Side-chain swaps in a nanobody designed against a protein adenylyltransferase

The target was a protein adenylyltransferase with the sequence: MEKEEILKLIRNLNPQIQDKYNAQIKAIFGSYVRGEETPDSDLDVLVEFNESANLLDLVELSQFLEDEIHINIDVVPIDTVRKEIKKQVMKEAILV

The starting nanobody, numbered sequentially along its chain, was: EVQLVESGGGVVQPGGSLRLSCAASGFTDDNPPMAWYRQAAGIERELIASILGYGIINYVDSVKGRFTISRDNSENTMYLQMNSLRAEDTGLYYCARARPRRSGLDYWGQGTLVTVSS

The two are predicted to dock like this:
């Protein structure tokens, strides 16, 4: 699945994700964006969680995305990105 | 390798307080999503408190207002301050860290026992 198709699918899923998981996917990044992915690579997604979210929202969102996209998903809360690399991540990230 | 070690459990009277600690090592990210779970005898583990990132904190209703989760990133330690303890709070308390994949928690501690009894 090409990254443009992934982005379209994520955009279509975001309303459901906000409602069910207290979250919004903001961007994709990492090897899929750089074209360096392998069959074992995770799709890295930057996610913003609202203040109502708990750990189960994160876990269930990951399962939901893997079920919908059929790619291993690495859900990264936007505020867990290390300060030292955050600028680089945001430069390469493709906004949803 | 990631390791989680709980401590601070013990025997306490109703109305008492305990502070649990979860010492963590082997993490490579900042502010990893983490949680406290508890397990009473014969019951599945239940999520009681979680901390996501810098300050998204959530509690189940039964502990809200009595328990406080916090984190000291300089010591890689998560805490659970438990006040106004009740008999139903008795159980084995686990800290946990989520991985985004596989719909599960991949890292657990061994648990620390809390007993609330007269």

All structures and binding effects described here were computed, and none was measured.

The first design combined Y54K and I56D in the binder's CDR2 with S103H in CDR3, and predicted binding was reduced relative to the starting nanobody, which remained the reference. Binder Y54 had rested against target D79, I56 against target F49, N50, E51 and A53, and S103 against target Q63. The variant could not be placed reliably on the target. An aspartate near target F49 and E51 may have been unfavorable, but the swaps were not separated.

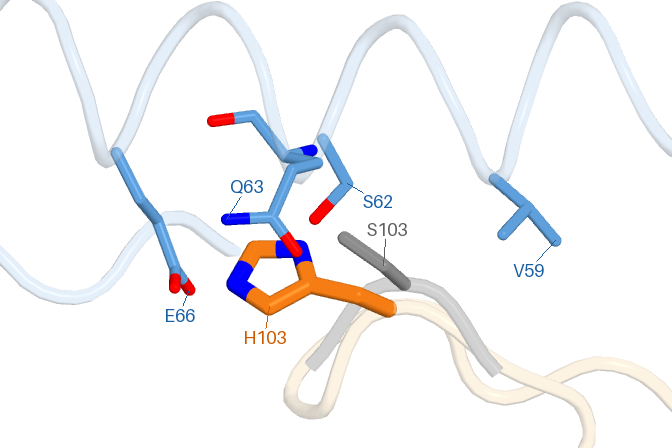
S103H, with the variant laid onto the earlier pose near target S62, Q63 and E66 (old side chain gray, new one orange, target residues blue). Each close-up shows one of several predicted models, with close polar atoms joined by dashes; the text follows the consensus of the predictions, so the two can differ.

The second design carried Y54R, S103T and D106L, and predicted binding was greatly improved. Binder R54 stayed against target D79 and hydrogen-bonded to it through its own backbone, while T103 left target Q63 to bond with the backbone of V75. Binder D106 had made no steady contact, whereas L106 reached target L55 and V59, a nonpolar helical surface that plausibly suited leucine better than a carboxylate. The backbones of binder R102 and G104 also gained bonds to target D74 and S62, respectively. The three swaps shared the credit and were carried forward as the new reference.

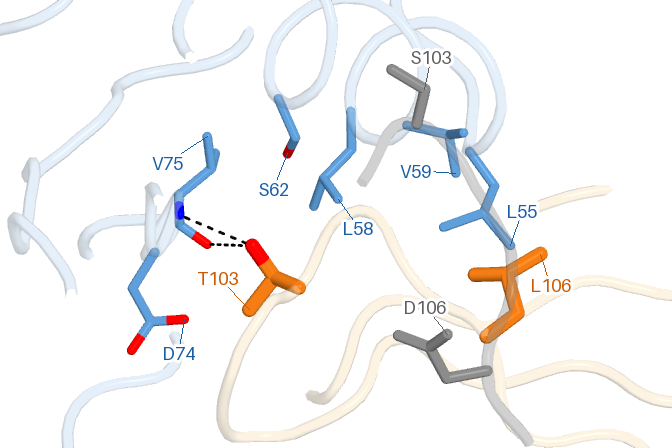
S103T and D106L near target L55, V59 and V75, with the old binder laid onto the new pose.

With S50N alone, predicted binding was sharply reduced. The binder's serine had lain against target N54 and L55 and hydrogen-bonded to the L55 backbone. Asparagine kept only the N54 contact, and bonds in CDR3 rearranged. Losing the hold on target L55 was the likeliest cause.

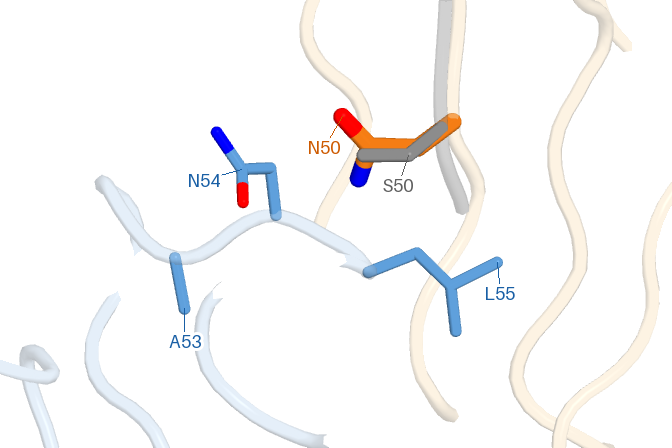
S50N beside target A53, N54 and L55.

The swaps P33I, I56N and N58S together reduced predicted binding. Binder I33 kept target L58 and added P77, but N56 exchanged the isoleucine's broad contact around target F49 for a bond to the N50 backbone. Binder N58 had bonded to the backbone of target E51, S52 and A53, whereas S58 simply lay against N54. These CDR2 losses may have outweighed the gains, which included a salt bridge between binder D30 and target R82.

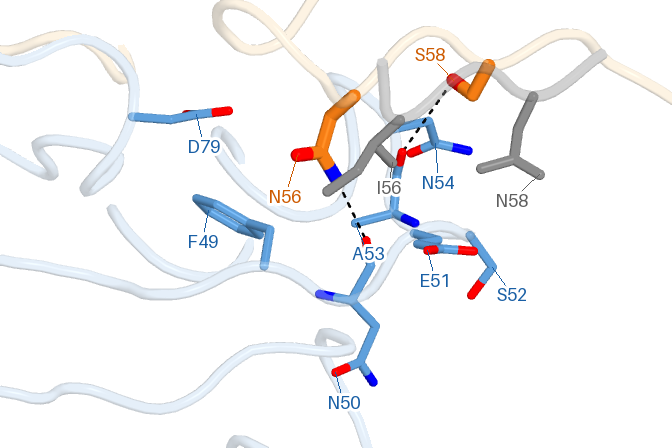
I56N and N58S along target residues F49 to N54.

D30Q, in CDR1, left predicted binding essentially unchanged, and the reference was kept. Both side chains rested against target R82, suggesting that a negative charge was not essential here in this background. Binder G104 lost its backbone bond to target S62 without evident cost.

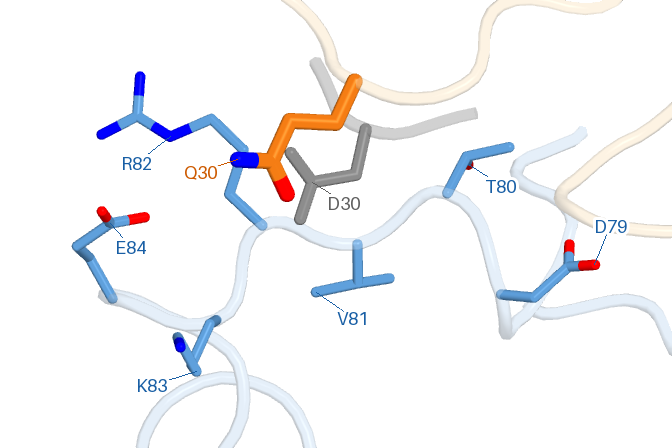
D30Q near target T80, R82 and K83.

When S50Y, R102H and G104E were made together, predicted binding was greatly reduced, and no dependable model of the complex emerged. In the reference, binder S50 had bonded to target L55, R102 had formed a salt bridge with target E66, and the G104 backbone had bonded to target S62. Crowding by tyrosine, loss of the positive charge and a new acid near target E66 were all possible causes.

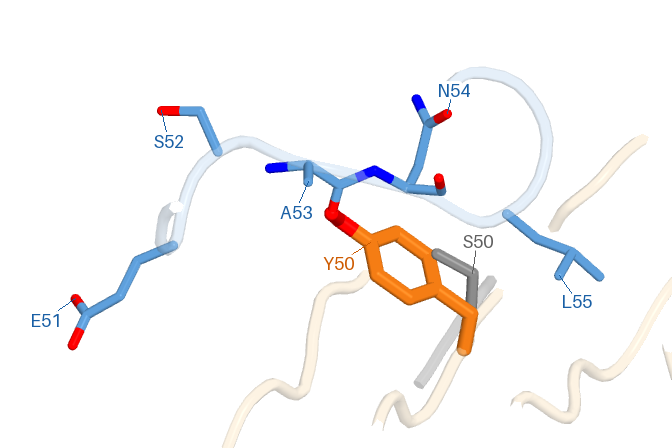
S50Y beside target A53, N54 and L55.

The next design introduced T28E, D29G and R54S, and its predicted binding was reduced. Binder T28 and D29 had only grazed the target around R82, and their replacements did no more. Binder S54 kept the arginine's contacts with target D79 and added a hydrogen bond, while binder L52 and I56 lost touch with target L55 and A53, respectively. The contacts at the swapped positions did not explain the result.

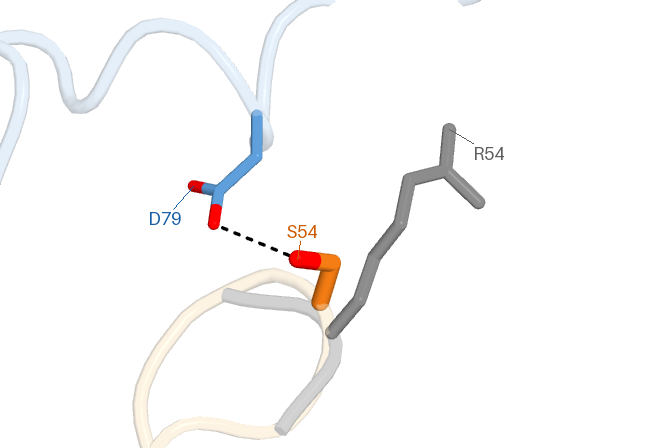
R54S next to target D79.

L52P on its own reduced predicted binding severely. The binder's leucine had nestled among target F49, A53, N54 and L55, and the proline variant had no reliable placement. Proline is shorter and restricts the backbone, so it probably removed hydrophobic contact, distorted CDR2, or both.

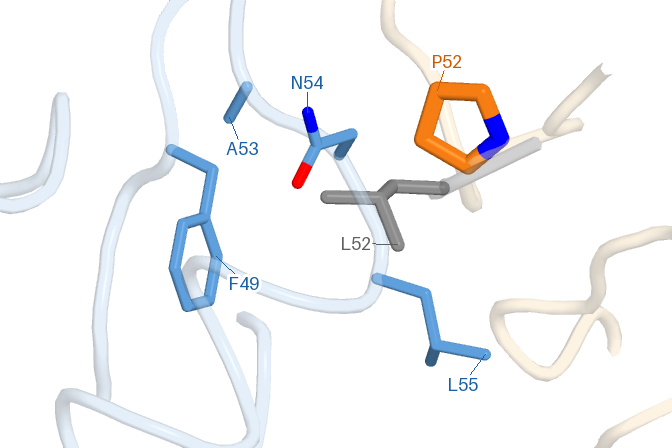
L52P among target F49, A53, N54 and L55.

For the combination of P33I, N58S and R102P, predicted binding was strongly reduced. Binder I33 met target P77 and T80 in place of L58, and S58 again lacked the asparagine's bonds to the target backbone. Binder P102 made no lasting contact, where arginine had engaged target E66, N72 and D74. Polar contacts thus disappeared from both CDR2 and CDR3, and either loss could have contributed.

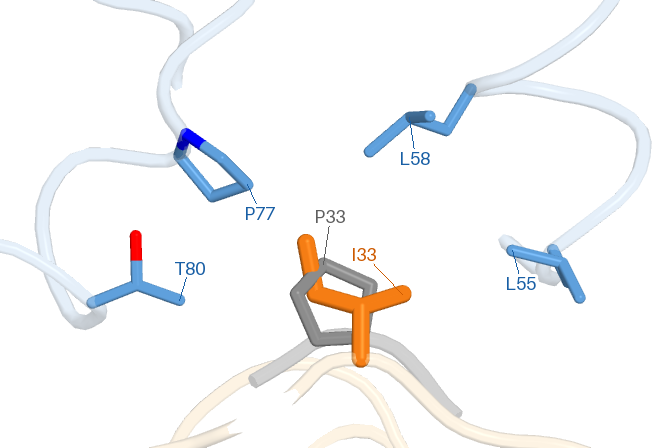
P33I near target L58, P77 and T80.

The single swap G104T improved predicted binding. Glycine had offered only a backbone bond to target S62, whereas threonine lay against S62 and Q63 on the target helix. Binder T103 gained hydrogen bonds to target S62, and binder A98 met target L58, although some contacts elsewhere lapsed. A small polar side chain apparently filled space beside the helix and helped to seat CDR3. This design became the reference.

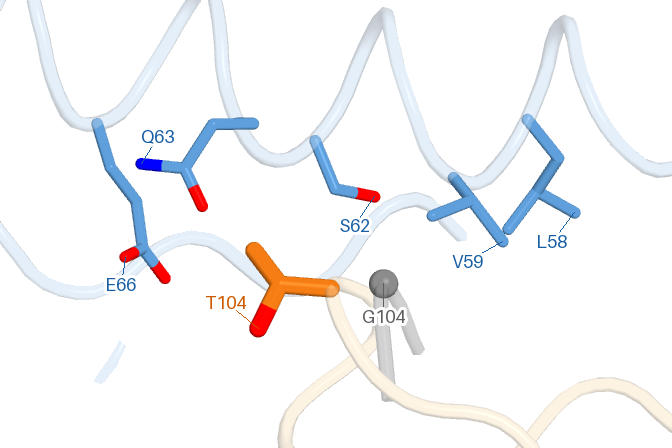
G104T beside target S62, Q63 and E66.

A design with P33I, I56R and T104S showed greatly reduced predicted binding. Binder I33 traded target L58 for P77, and S104 kept the threonine's contacts. Binder R56 replaced the isoleucine's close fit with bonds to the backbone of target F49 and N50 and a salt bridge to D79. Binder D30 lost its hold on target T80, so a disturbed CDR1 may have offset the new polar contacts.

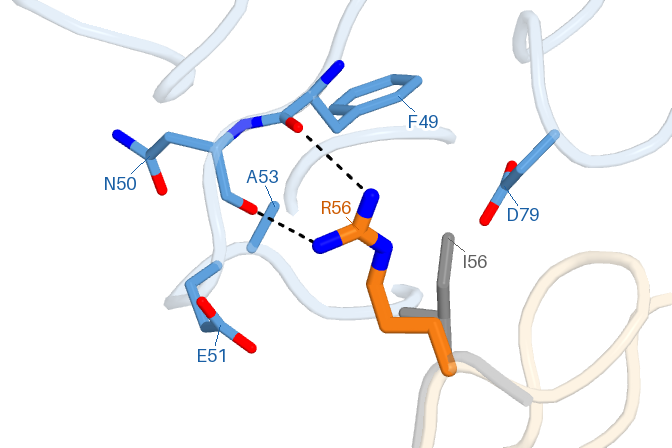
I56R near target F49, N50 and D79, with the old binder laid onto the new pose.

I56R was then made alone, and predicted binding was greatly reduced. The arginine bonded to the backbone of target F49 and N50 and paired with D79, but lacked the isoleucine's contact with A53. Binder D30 lost target T80, and binder N31 lost its bond to the target D79 backbone. The new salt bridge may have come at the expense of these CDR1 contacts.

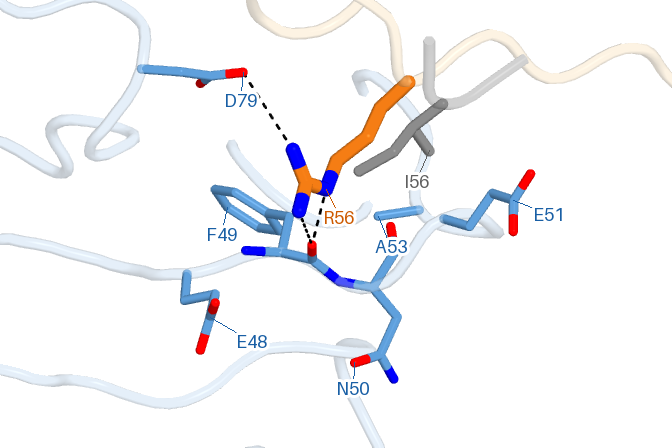
I56R among target F49, N50, E51 and D79.

Combining I56R, A98P and T104S improved predicted binding, and all three swaps passed into the reference. Binder P98 touched target L55 as well as L58, and S104 added a hydrogen bond to target E66. Binder R56 bonded to the backbone of target F49 and N50 without pairing with D79. The same CDR1 contacts were lost as with I56R alone, so their loss was not decisive in itself, and binder D30 now formed a salt bridge with target R82. A98P was the only swap absent from both preceding designs, which suggested that a rigid, nonpolar ring suited the target's leucines, but it was never tested alone.

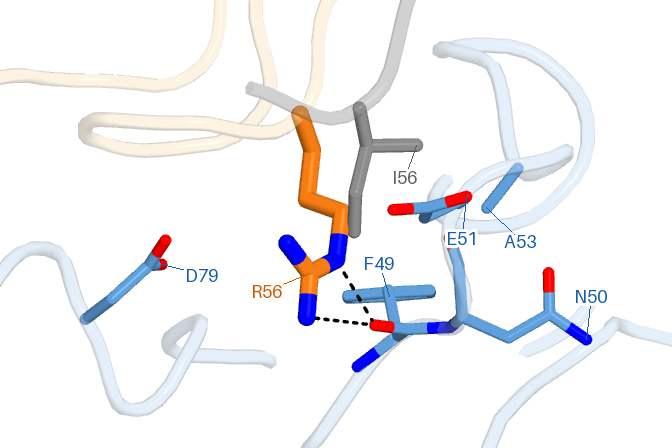
I56R beside target F49, N50, A53 and D79.

With S104G, predicted binding was markedly reduced. The glycine backbone bonded to target S62 and Q63, but the serine's close contact with them and its bond to E66 were gone. Binder R102 and T103 also lost bonds to target N72 and S62, respectively. Like G104T, this pointed to a small side chain here supporting the surrounding loop.

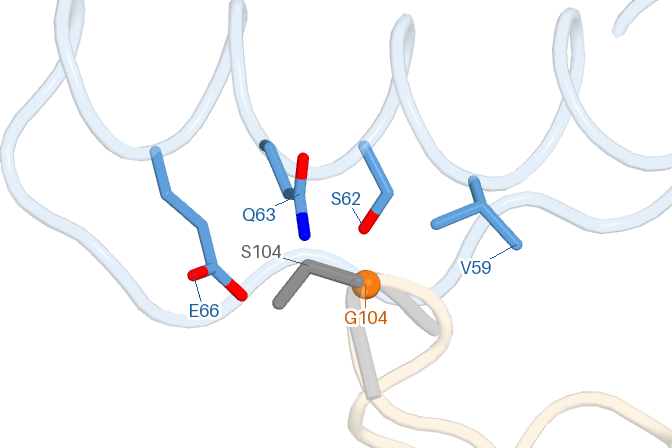
S104G near target S62, Q63 and E66.

S104E, at the same position, reduced predicted binding by a wide margin. Glutamate still lay against target S62 and Q63 but brought its negative charge close to target E66, to which serine had hydrogen-bonded. Binder R102 also ceased to rest against E66. Repulsion between the acids was a likely explanation.

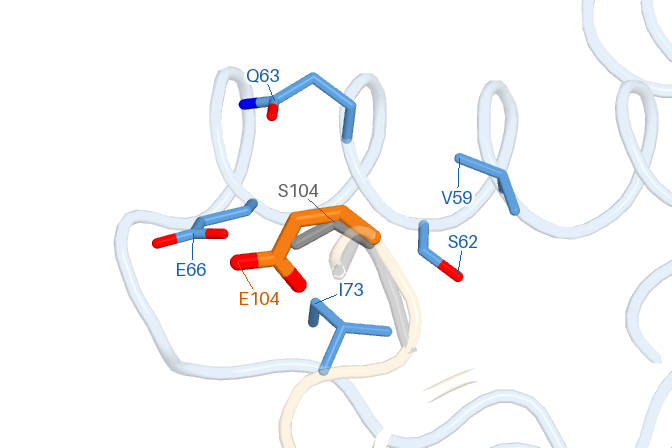
S104E near target S62, Q63, E66 and I73.

The following design contained D30E, R101H and S104Y, and predicted binding was greatly reduced. Binder E30 stayed beside target R82 without the salt bridge, and H101 made only a hydrogen bond to target D42, where arginine had paired with that acid and bonded to D74. Binder Y104 spread along the target helix from V59 to E66 but lacked the serine's bond to E66. Its larger footprint seemingly did not make up for the lost polar interactions.

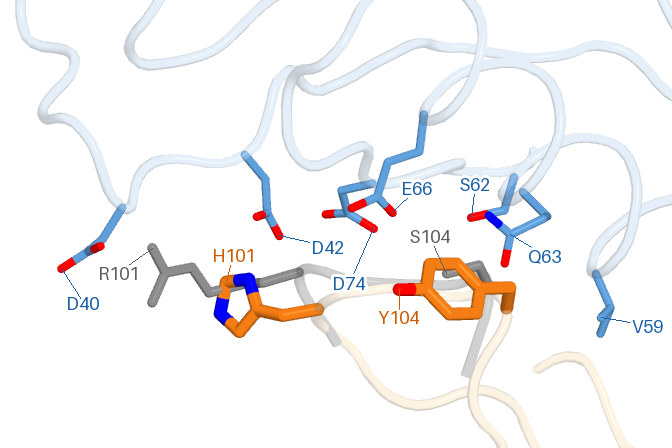
S104Y and R101H with target D42, S62, E66 and D74.

Together, A35F, G53A and R56M reduced predicted binding steeply, leaving the binder's position on the target uncertain. Binder A35 had touched target L55, G53 had brushed target D79 and T80, and R56 had bonded to the backbone of target F49 and N50. Larger residues may not have fitted at the first two sites, and methionine lacks arginine's side-chain hydrogen-bond donors.

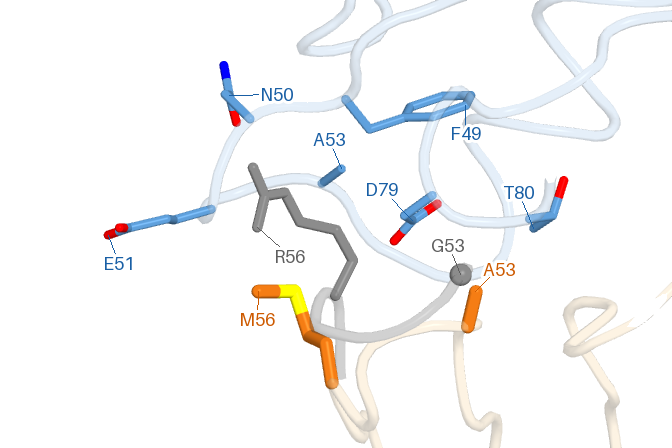
R56M and G53A near target F49, N50, D79 and T80.

In the design bearing P33I, R56N and S104G, predicted binding was heavily reduced. Binder I33 kept target P77 but lost L58, N56 bonded to the backbone of target N50 and E51 but left F49, and G104 made only a backbone bond to target Q63. The salt bridge from binder D30 to target R82 also vanished. S104G had been very costly alone, so the share of the other swaps was unclear.

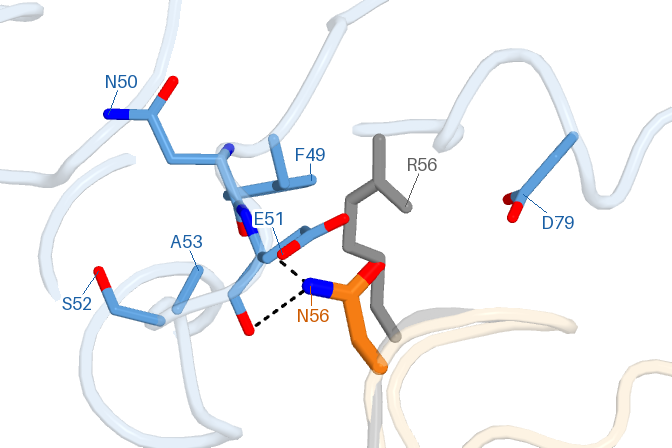
R56N beside target F49, N50 and E51.

After the swap S50D, predicted binding was about unchanged, and the reference stood. Aspartate preserved the serine's contact with target L55 and its bond to that backbone, and also touched target N54. Asparagine had lost both L55 interactions in an earlier reference, which suggested that keeping them mattered more than having serine itself.

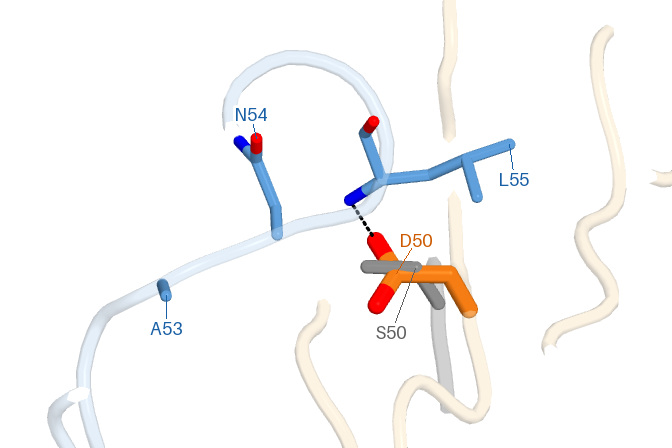
S50D beside target A53, N54 and L55.

The best design overall carried Y54R, I56R, A98P, S103T, G104S and D106L. Its predicted binding was greatly improved over the start, and its interface was modelled with confidence.

Its sequence was: EVQLVESGGGVVQPGGSLRLSCAASGFTDDNPPMAWYRQAAGIERELIASILGRGRINYVDSVKGRFTISRDNSENTMYLQMNSLRAEDTGLYYCARPRPRRTSLLYWGQGTLVTVSS

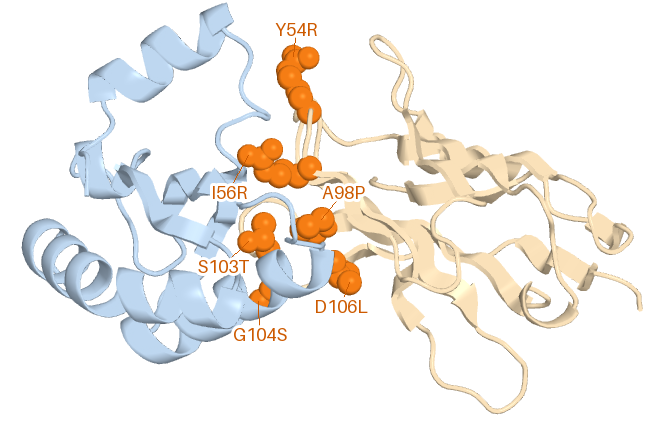
The whole final complex, with the target pale blue, the binder pale orange and side chains that differ from the start as orange spheres.

Taken together, the predictions favored a binder that covered the target's nonpolar L55, L56, L58 and V59 with compact or aliphatic side chains, here P33, A35, L47, L52, P98 and L106. Beside that patch, they favored hydrogen bonds to the target backbone from serine or aspartate at binder position 50, asparagine at 58 and threonine at 103, although the last two were never varied alone. Binder position 104 was best served by a small hydroxyl-bearing residue facing target S62 and Q63. Complementary charges completed the modelled interface, with binder R101, R102 and D30 opposite target D42, E66 and R82, respectively. Binder position 56 covered target F49 with either isoleucine or arginine, but arginine was favored only alongside A98P and T104S.

The predictions argued most directly against asparagine at binder position 50, proline at 52, and glycine or glutamate at 104. Less directly, because these swaps came only in combinations, they disfavored isoleucine at 33, aromatic residues at 35, 50 or 104, and removal of the arginines at 101 and 102.